# Sequence changes in an antibody Fv at a loop surface of a SET domain-containing protein

## The phenylalanine at the centre of the site

The most distinctive feature of this site is a phenylalanine near the start of the target chain, which side chains from both antibody domains reach at once. The target is a SET domain-containing protein, and the binder is an Fv made of a heavy-chain domain (VH) and a light-chain domain (VL). All structures and binding changes described here are a computational model's predictions; none has been observed in an experiment.

Target: MKYKPLPFYLTIKQSEVHGLGLFSLTEIPKDTTIGMTHIEIENDLIRTPLGGFINHADKSNCVKKKHNNKWFLKTNEDIKANQELTLTYDLYKP

Starting Fv: VH: EVQLVESGGGLVQPGGSLRLSCAASGFTFKKAWMHWVRQAPGKGLEWVAVVDPEDGDTNYADSVKGRFTISADTSKNTAYLQMNSLRAEDTAVYYCSRNGDRNTIALAYWGQGTLVTVSS VL: DIQMTQSPSSLSASVGDRVTITCRASQDVNSWVAWYQQKPGKAPKLLIYSASKLQSGVPSRFSGSRSGTDFTLTISSLQPEDFATYYCQQAGAIEPLWTFGQGTKVEIK

The predicted pose of the binder on its target:
């Protein structure tokens, strides 16, 4: 089995927003928890591959949800196949 | 029209091997996810394996891991299930299936099934 | 791994009845649940995907819903062609593993 840093229904492609971006291969319903973007360990914020490839948009289709020391990516609307996933970044956080 | 046609079923002794084929047509094969699902006589459905024909990525149910190998040949639009070290409990109708339209992940298309009987 | 516990295992009903079948996931599966119908000697047929979305060509008397990890298939007015076995399935969105429930046989009363 190959190592897969992303859920199987996501892929990385050239983005129209910025550089490489995160794209869905399938429809994803609203309010789907996709995976962890960041984990805090002893003052260090460690970014996962999922967190590293999702681009910023002012009106994003995903949100971050914090649970304890981890941040999770969650869809904020229905995602169509081949649609880029985006997140609204806080200016004082990465 | 999407069509999936299984073949290769038959009678085999325990410990034996068999290769099933699923000939596919009516869609872009390398862009789909191809599955095998089995059903023992009088029993429910059991998912067996999946393959992505584009990159060869696979996954398996625990009950078949290490014994079965799913694969795909994009030049022939055909998925395969290589079954080794067969056991009596592998006796079932084996269905080939494809994910849904617009790349939804539910199993929307099914073949007719092929019977595998593992018996001494 | 994820278990899908389906109930009841069988039920008897008459034409025109409202039929409800439930399925409980052993952990959160978001809305990645599908429902299938199977008649004897035939391949399964997809009815509902993503918990509540109706597959093309499936009559509107079929519907699906979700409450947490509990999923429900409803047939609003049972027709003669609906006597079959129904399966729920976790559809592999969280992990690339698909898991069926045990099935519910719907029989004529």

Residues are numbered sequentially along each chain shown, not by an antibody scheme. The central phenylalanine is target F8. In the starting model, VH W33 and I105 and VL P96 and W98 all lie against it. Around it, VH D57 forms a salt bridge with target K4, while VH R102 and VL K53 form salt bridges with target E27. VL W32 covers target I28, P29 and T32, and VL N30 sits at T32 and T33. Each trial below is compared with the working design, the best one up to that point.

## VH CDR-H3 and the L25–E27 stretch

In trial 1, for the VH T104L variant, the predicted strength of binding grows. Position 104 is in CDR-H3, where the threonine rests against target E27. The leucine instead settles on target L25 and T26, and its backbone hydrogen-bonds to T26. Nearby, VH R102 exchanges its salt bridge with E27 for a backbone-to-backbone hydrogen bond, N103 loses its side-chain hydrogen bond to the backbone of L25, and I105 leaves T26. The larger, greasier side chain probably suits L25 better. T104L joins the working design.

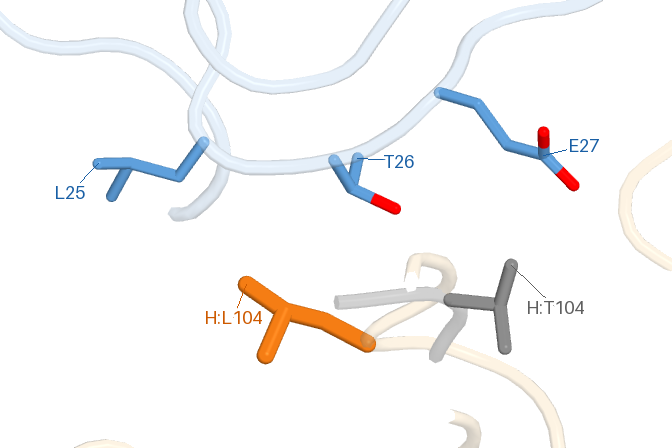
Close-up of VH T104L, with the old side chain gray, the new one orange, and target L25, T26 and E27 blue. Only one of the repeated predictions is pictured each time, with dashes for its possible hydrogen bonds; only those that persist from model to model count as bonds in the text.

In trial 2, for the variant combining VH N103M and L104D with VL N30H and W32M, the predicted binding affinity declines by a large margin. The model no longer places any of the four new side chains with confidence. Before the change, L104 covers L25 and T26, N103 only grazes T26 and E27, VL W32 covers Y9, I28 and T32, and VL N30 sits on T32 with a side-chain hydrogen bond to the backbone of T33. An acid is probably a poor stand-in for leucine beside L25, but the four changes cannot be separated. The working design stands.

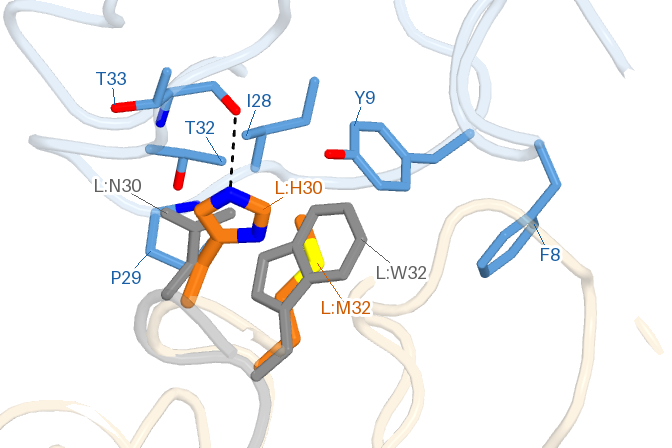
Close-up of VL W32M and N30H, with target F8, Y9, I28, P29, T32 and T33.

In trial 3, VH D57E and L104K with VL W32Y and P96N yield a binder that, compared to the working design, is predicted to grip the target far less firmly. Again the new side chains have no reliable placement. The residues replaced are D57, in its CDR-H2 salt bridge with K4; L104, on L25 and T26; W32, on Y9, I28 and T32; and P96, on F8. D57E keeps its negative charge, whereas L104K puts a charge where a hydrophobic side chain sat, a likely but unproven source of trouble. None of the four is kept.

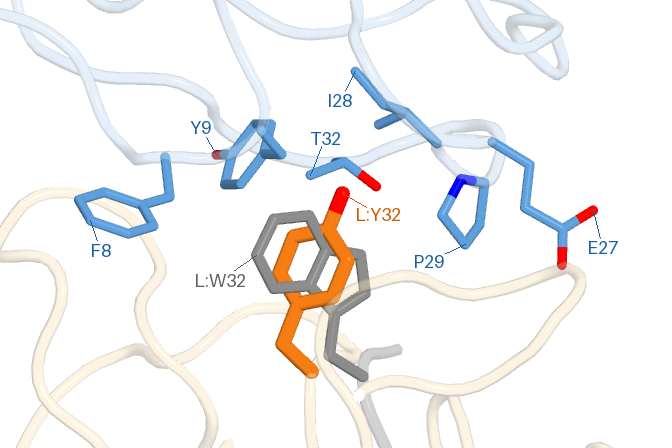
Close-up of VL W32Y, with target F8, Y9, E27, I28, P29 and T32.

## VL CDR-L1 and the T32–T33 edge

In trial 4, with VL N30E applied, binding to the target is presumably enhanced. Position 30 is in CDR-L1. The asparagine touches T32 and hydrogen-bonds through its side chain to the backbone of T33. The glutamate preserves both contacts and also lies against T33, perhaps because its side chain is longer. N30E enters the working design.

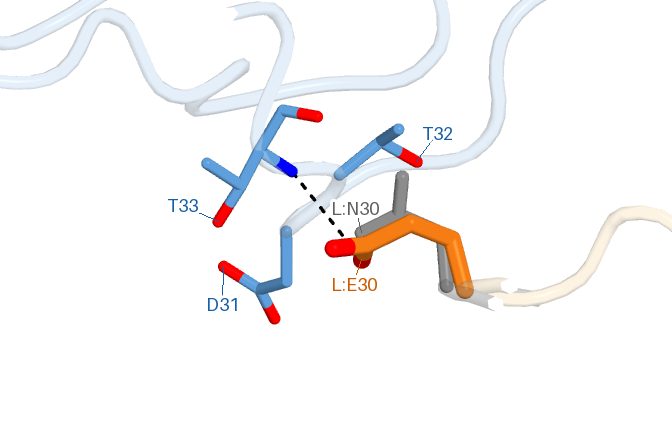
Close-up of VL N30E, with target D31, T32 and T33.

In trial 5, the affinity conferred by VH R102L and L104N with VL E30Q and Y49F is predicted to trail that of the working design by a wide margin. VL Q30 reproduces every contact of E30, and framework residue 49 only brushes E27 with either side chain. The visible losses are in CDR-H3. R102 had a backbone hydrogen bond with E27 and packing against it, but L102 only skims T26, E27 and A81. L104 had Y9, L25 and a backbone hydrogen bond to T26, but N104 merely grazes E27. New contacts from VH W33 and I105 to T26, and from the N103 side chain to the backbone of L25, do not make up for this. The small, polar asparagine is probably a weak substitute for leucine, though R102L may matter as much. The working design is unchanged.

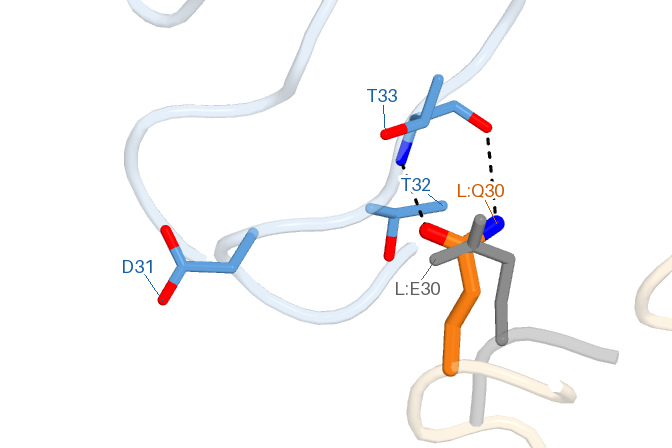
Close-up of VL E30Q, with target D31, T32 and T33.

In trial 6, for the variant carrying VL S31G, W32F, S50R and P96Y, the predicted strength of binding shrinks greatly. No new side chain is placed reliably. In the working design, W32 covers Y9, I28 and P29, P96 lies on F8, and S31 and S50 lightly touch P29. Phenylalanine is aromatic but smaller than tryptophan, so it may cover less of this surface; the other three changes could contribute equally. All four are dropped.

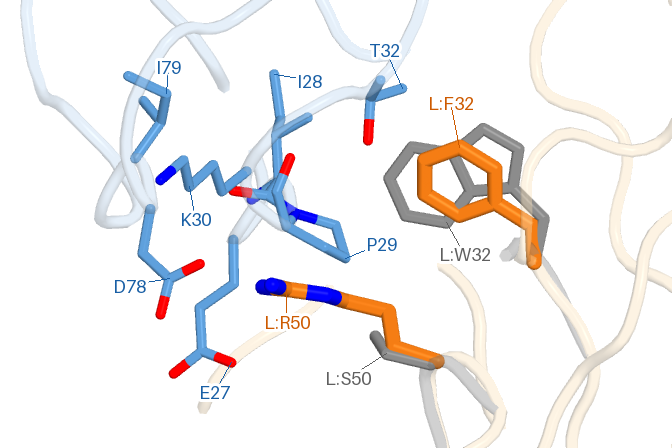
Close-up of VL W32F and S50R, laid onto the earlier design's pose, with target E27, I28, P29, K30, T32, D78 and I79.

## The flanks at E27 and P29

In trial 7, for the variant with VH R102G and VL S31K, the predicted binding affinity improves. G102 gives up the arginine's packing on E27 but keeps the backbone-to-backbone hydrogen bond. K31 does much more than the serine, which only grazed P29: it lies along P29, hydrogen-bonds through its side chain to the backbone of D31, and hydrogen-bonds to T32. VH N103 now also meets E27, and VL K53 meets P29. The longer lysine probably reaches what serine cannot, but the two changes are not tested apart. Both are carried forward.

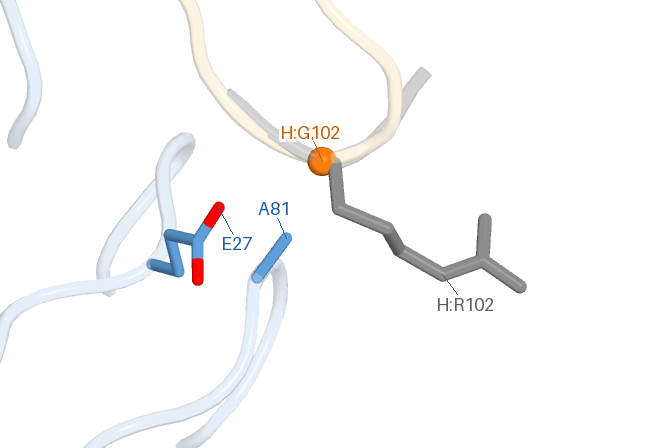
Close-up of VH R102G, with target E27 and A81.

In trial 8, VH G102L and VL A93M yield a binder that, compared to the working design, is predicted to grip the target less firmly. L102 actually gains contacts: it packs against E27 and adds a backbone hydrogen bond to T26, while keeping the one with E27. M93, in CDR-L3, retains the backbone hydrogen bond that A93 makes with F8, and VL Y49 gains a hydrogen bond to E27. In exchange, N103 leaves E27 and L104 leaves T26. Bulk at 102 may disturb its neighbours, though A93M could share the blame. Neither change is retained.

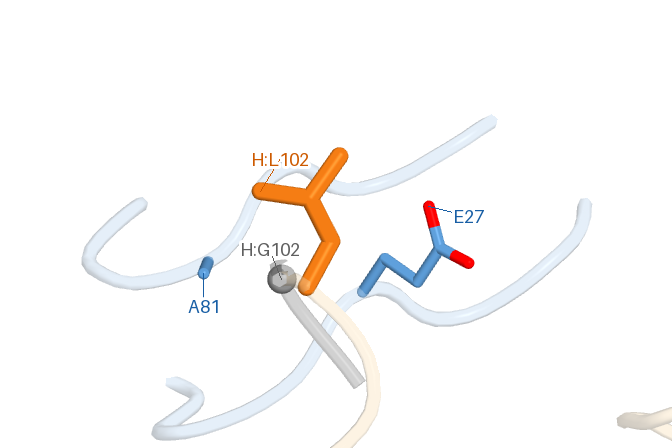
Close-up of VH G102L, with target E27 and A81.

## From F8 back to T26

In trial 9, with VL A91K and P96V applied, binding to the target is presumably much reduced. Both positions are in CDR-L3. K91 now lies against F8, which A91 only skimmed, but V96 merely grazes F8 where P96 packed firmly. VL W98 also comes off F8, and I94 comes off P7. Reduced cover on the aromatic ring is the likely cost, whichever change produces it. The working design keeps A91 and P96.

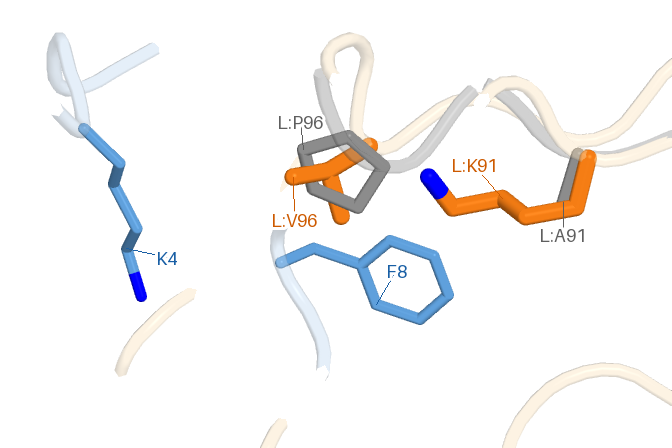
Close-up of VL P96V and A91K, with target K4 and F8.

In trial 10, the affinity conferred by VH L104T is predicted to trail that of the working design. Threonine still touches L25 and T26 and keeps the backbone hydrogen bond to T26. VL Y49 even gains packing and a hydrogen bond at E27, while VH N103 loses its packing there. These contacts do not clearly explain the decline; threonine's smaller hydrophobic surface is a plausible reason. L104 remains.

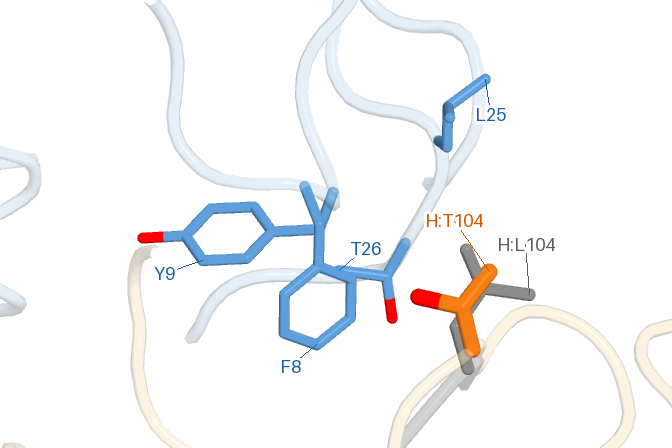
Close-up of VH L104T, with target F8, Y9, L25 and T26.

In trial 11, for the VL I94E variant, the predicted strength of binding persists, about level with before. The isoleucine sits on P7; the glutamate only brushes L6, P7 and F8. Losing that contact seems to cost little, so this side chain is probably peripheral. The change is not adopted here.

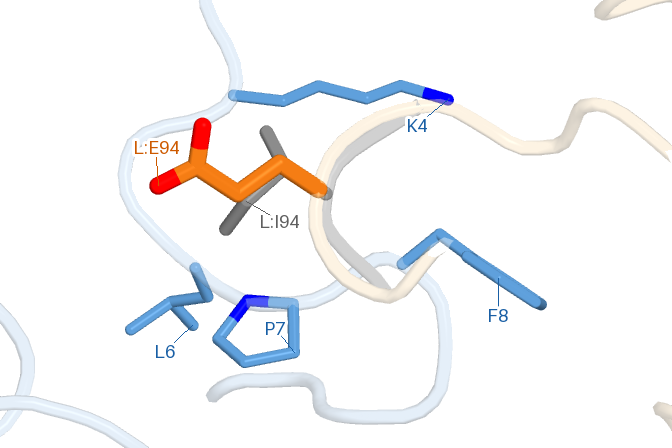
Close-up of VL I94E, with target K4, L6, P7 and F8.

In trial 12, for the variant with VH G102Y and VL W32L, the predicted binding affinity declines. Y102 keeps the backbone hydrogen bond with E27. L32 still covers Y9 and P29 but loses I28. Around them, N103 gains a hydrogen bond to E27 and Y49 packs there, while K31 trades its hydrogen bonds to T32 and the backbone of D31 for one to the backbone of K30, and K53 leaves P29. Leucine is smaller than tryptophan and not aromatic, which may explain the lost cover, but G102Y is not excluded. The working design stays as it is.

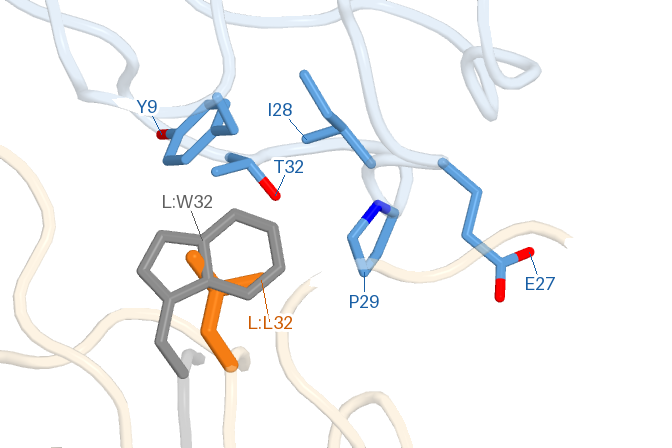
Close-up of VL W32L, with target Y9, E27, I28, P29 and T32.

## The F8–Y9 pair and its surroundings

In trial 13, VH E54K and I105M with VL A93S and I94E yield a binder that, compared to the working design, is predicted to grip the target more firmly. M105 covers Y9 as well as F8, where I105 covered F8 alone; its longer, flexible side chain may help. S93 loses the backbone hydrogen bond with F8 and only skims it, and E94 lightly touches K4 and F8. Position 54, in CDR-H2, has no steady target contact before or after, so the model offers no contact-based account of E54K. The gain belongs to the set, and all four changes are carried forward.

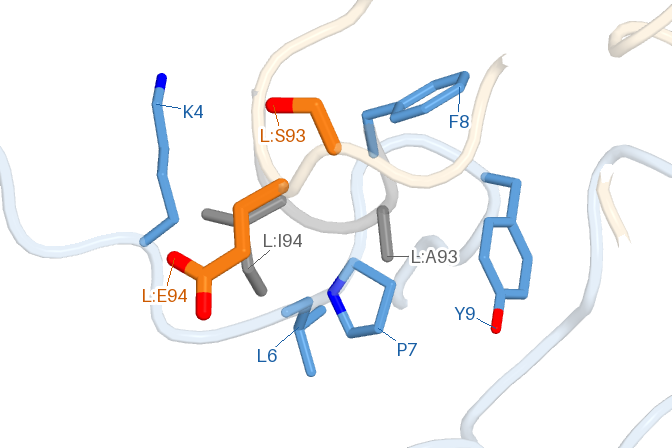
Close-up of VL I94E and A93S, with target K4, L6, P7, F8 and Y9.

In trial 14, with VL P96K applied, binding to the target is presumably maintained, at about the same level. Lysine continues to lie on F8, perhaps through the hydrocarbon part of its side chain. The working design keeps proline.

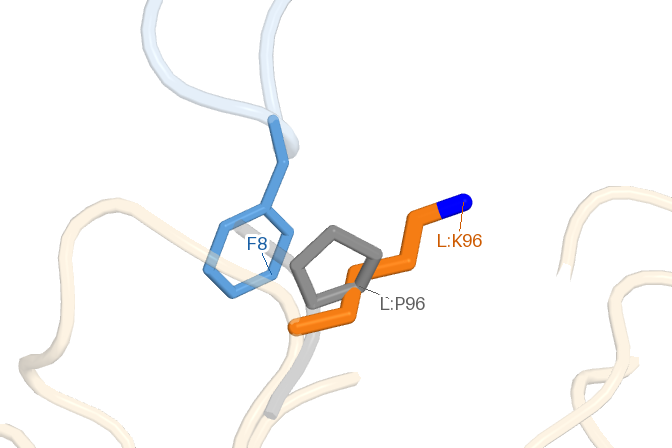
Close-up of VL P96K, with target F8.

In trial 15, the affinity conferred by VH L104S is predicted to trail that of the working design by a wide margin. The leucine's cover on L25 and T26 and its backbone hydrogen bond to T26 have no confidently modelled counterpart in the variant. Serine is small and polar, so it probably offers L25 too little. L104 stays.

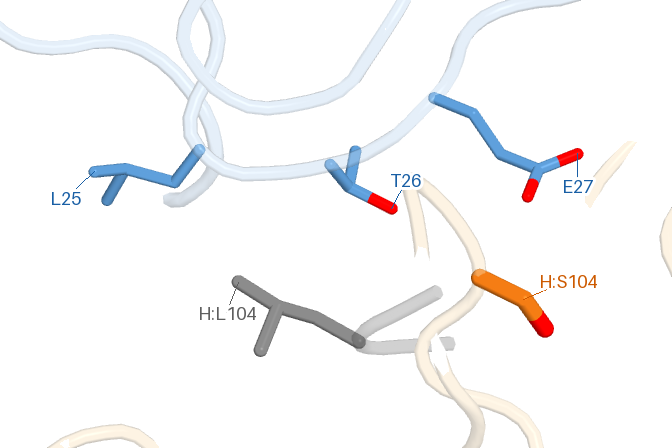
Close-up of VH L104S, laid onto the earlier design's pose, with target L25, T26 and E27.

The best design overall is therefore the one from trial 13, predicted to bind far better than the starting Fv.

Final Fv: VH: EVQLVESGGGLVQPGGSLRLSCAASGFTFKKAWMHWVRQAPGKGLEWVAVVDPKDGDTNYADSVKGRFTISADTSKNTAYLQMNSLRAEDTAVYYCSRNGDGNLMALAYWGQGTLVTVSS VL: DIQMTQSPSSLSASVGDRVTITCRASQDVEKWVAWYQQKPGKAPKLLIYSASKLQSGVPSRFSGSRSGTDFTLTISSLQPEDFATYYCQQAGSEEPLWTFGQGTKVEIK

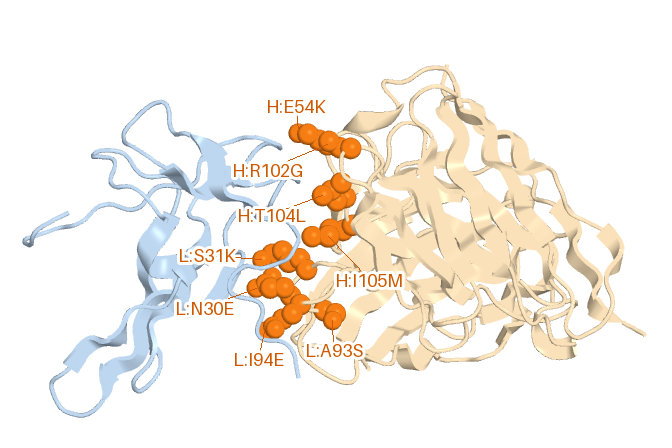
The whole final complex, with the target pale blue, the binder pale orange, and side chains that differ from the start shown as orange spheres.

## What this site wants from a binder

The predictions favor a hydrophobic core with polar contacts at its edge. The clearest lesson is VH 104, which wants leucine against L25 and T26: threonine alone is worse, serine alone far worse, and asparagine, aspartate and lysine appear only in sets that fare far worse.

F8 wants broad cover from VH W33 and 105 and VL P96 and W98. At VH 105, methionine also reaches Y9, though its benefit is not isolated. At VL 96, proline and lysine serve about equally, while valine, asparagine and tyrosine occur only in losing combinations. VL 32 appears to want tryptophan over Y9, I28 and P29; methionine, tyrosine, phenylalanine and leucine all accompany declines, but never alone.

At the edge, VL 30 favors glutamate over asparagine beside T32 and T33. Lysine at VL 31 suits P29 and D31, and glycine at VH 102 keeps the backbone contact with E27, but those two arrived together. In the final model, VL E95 forms the salt bridge with K4. VL 94 looks tolerant.

What to avoid, on these predictions, is a small polar or charged side chain at VH 104. More tentatively, it is also wise to avoid bulk at VH 102 and any trimming of VL W32.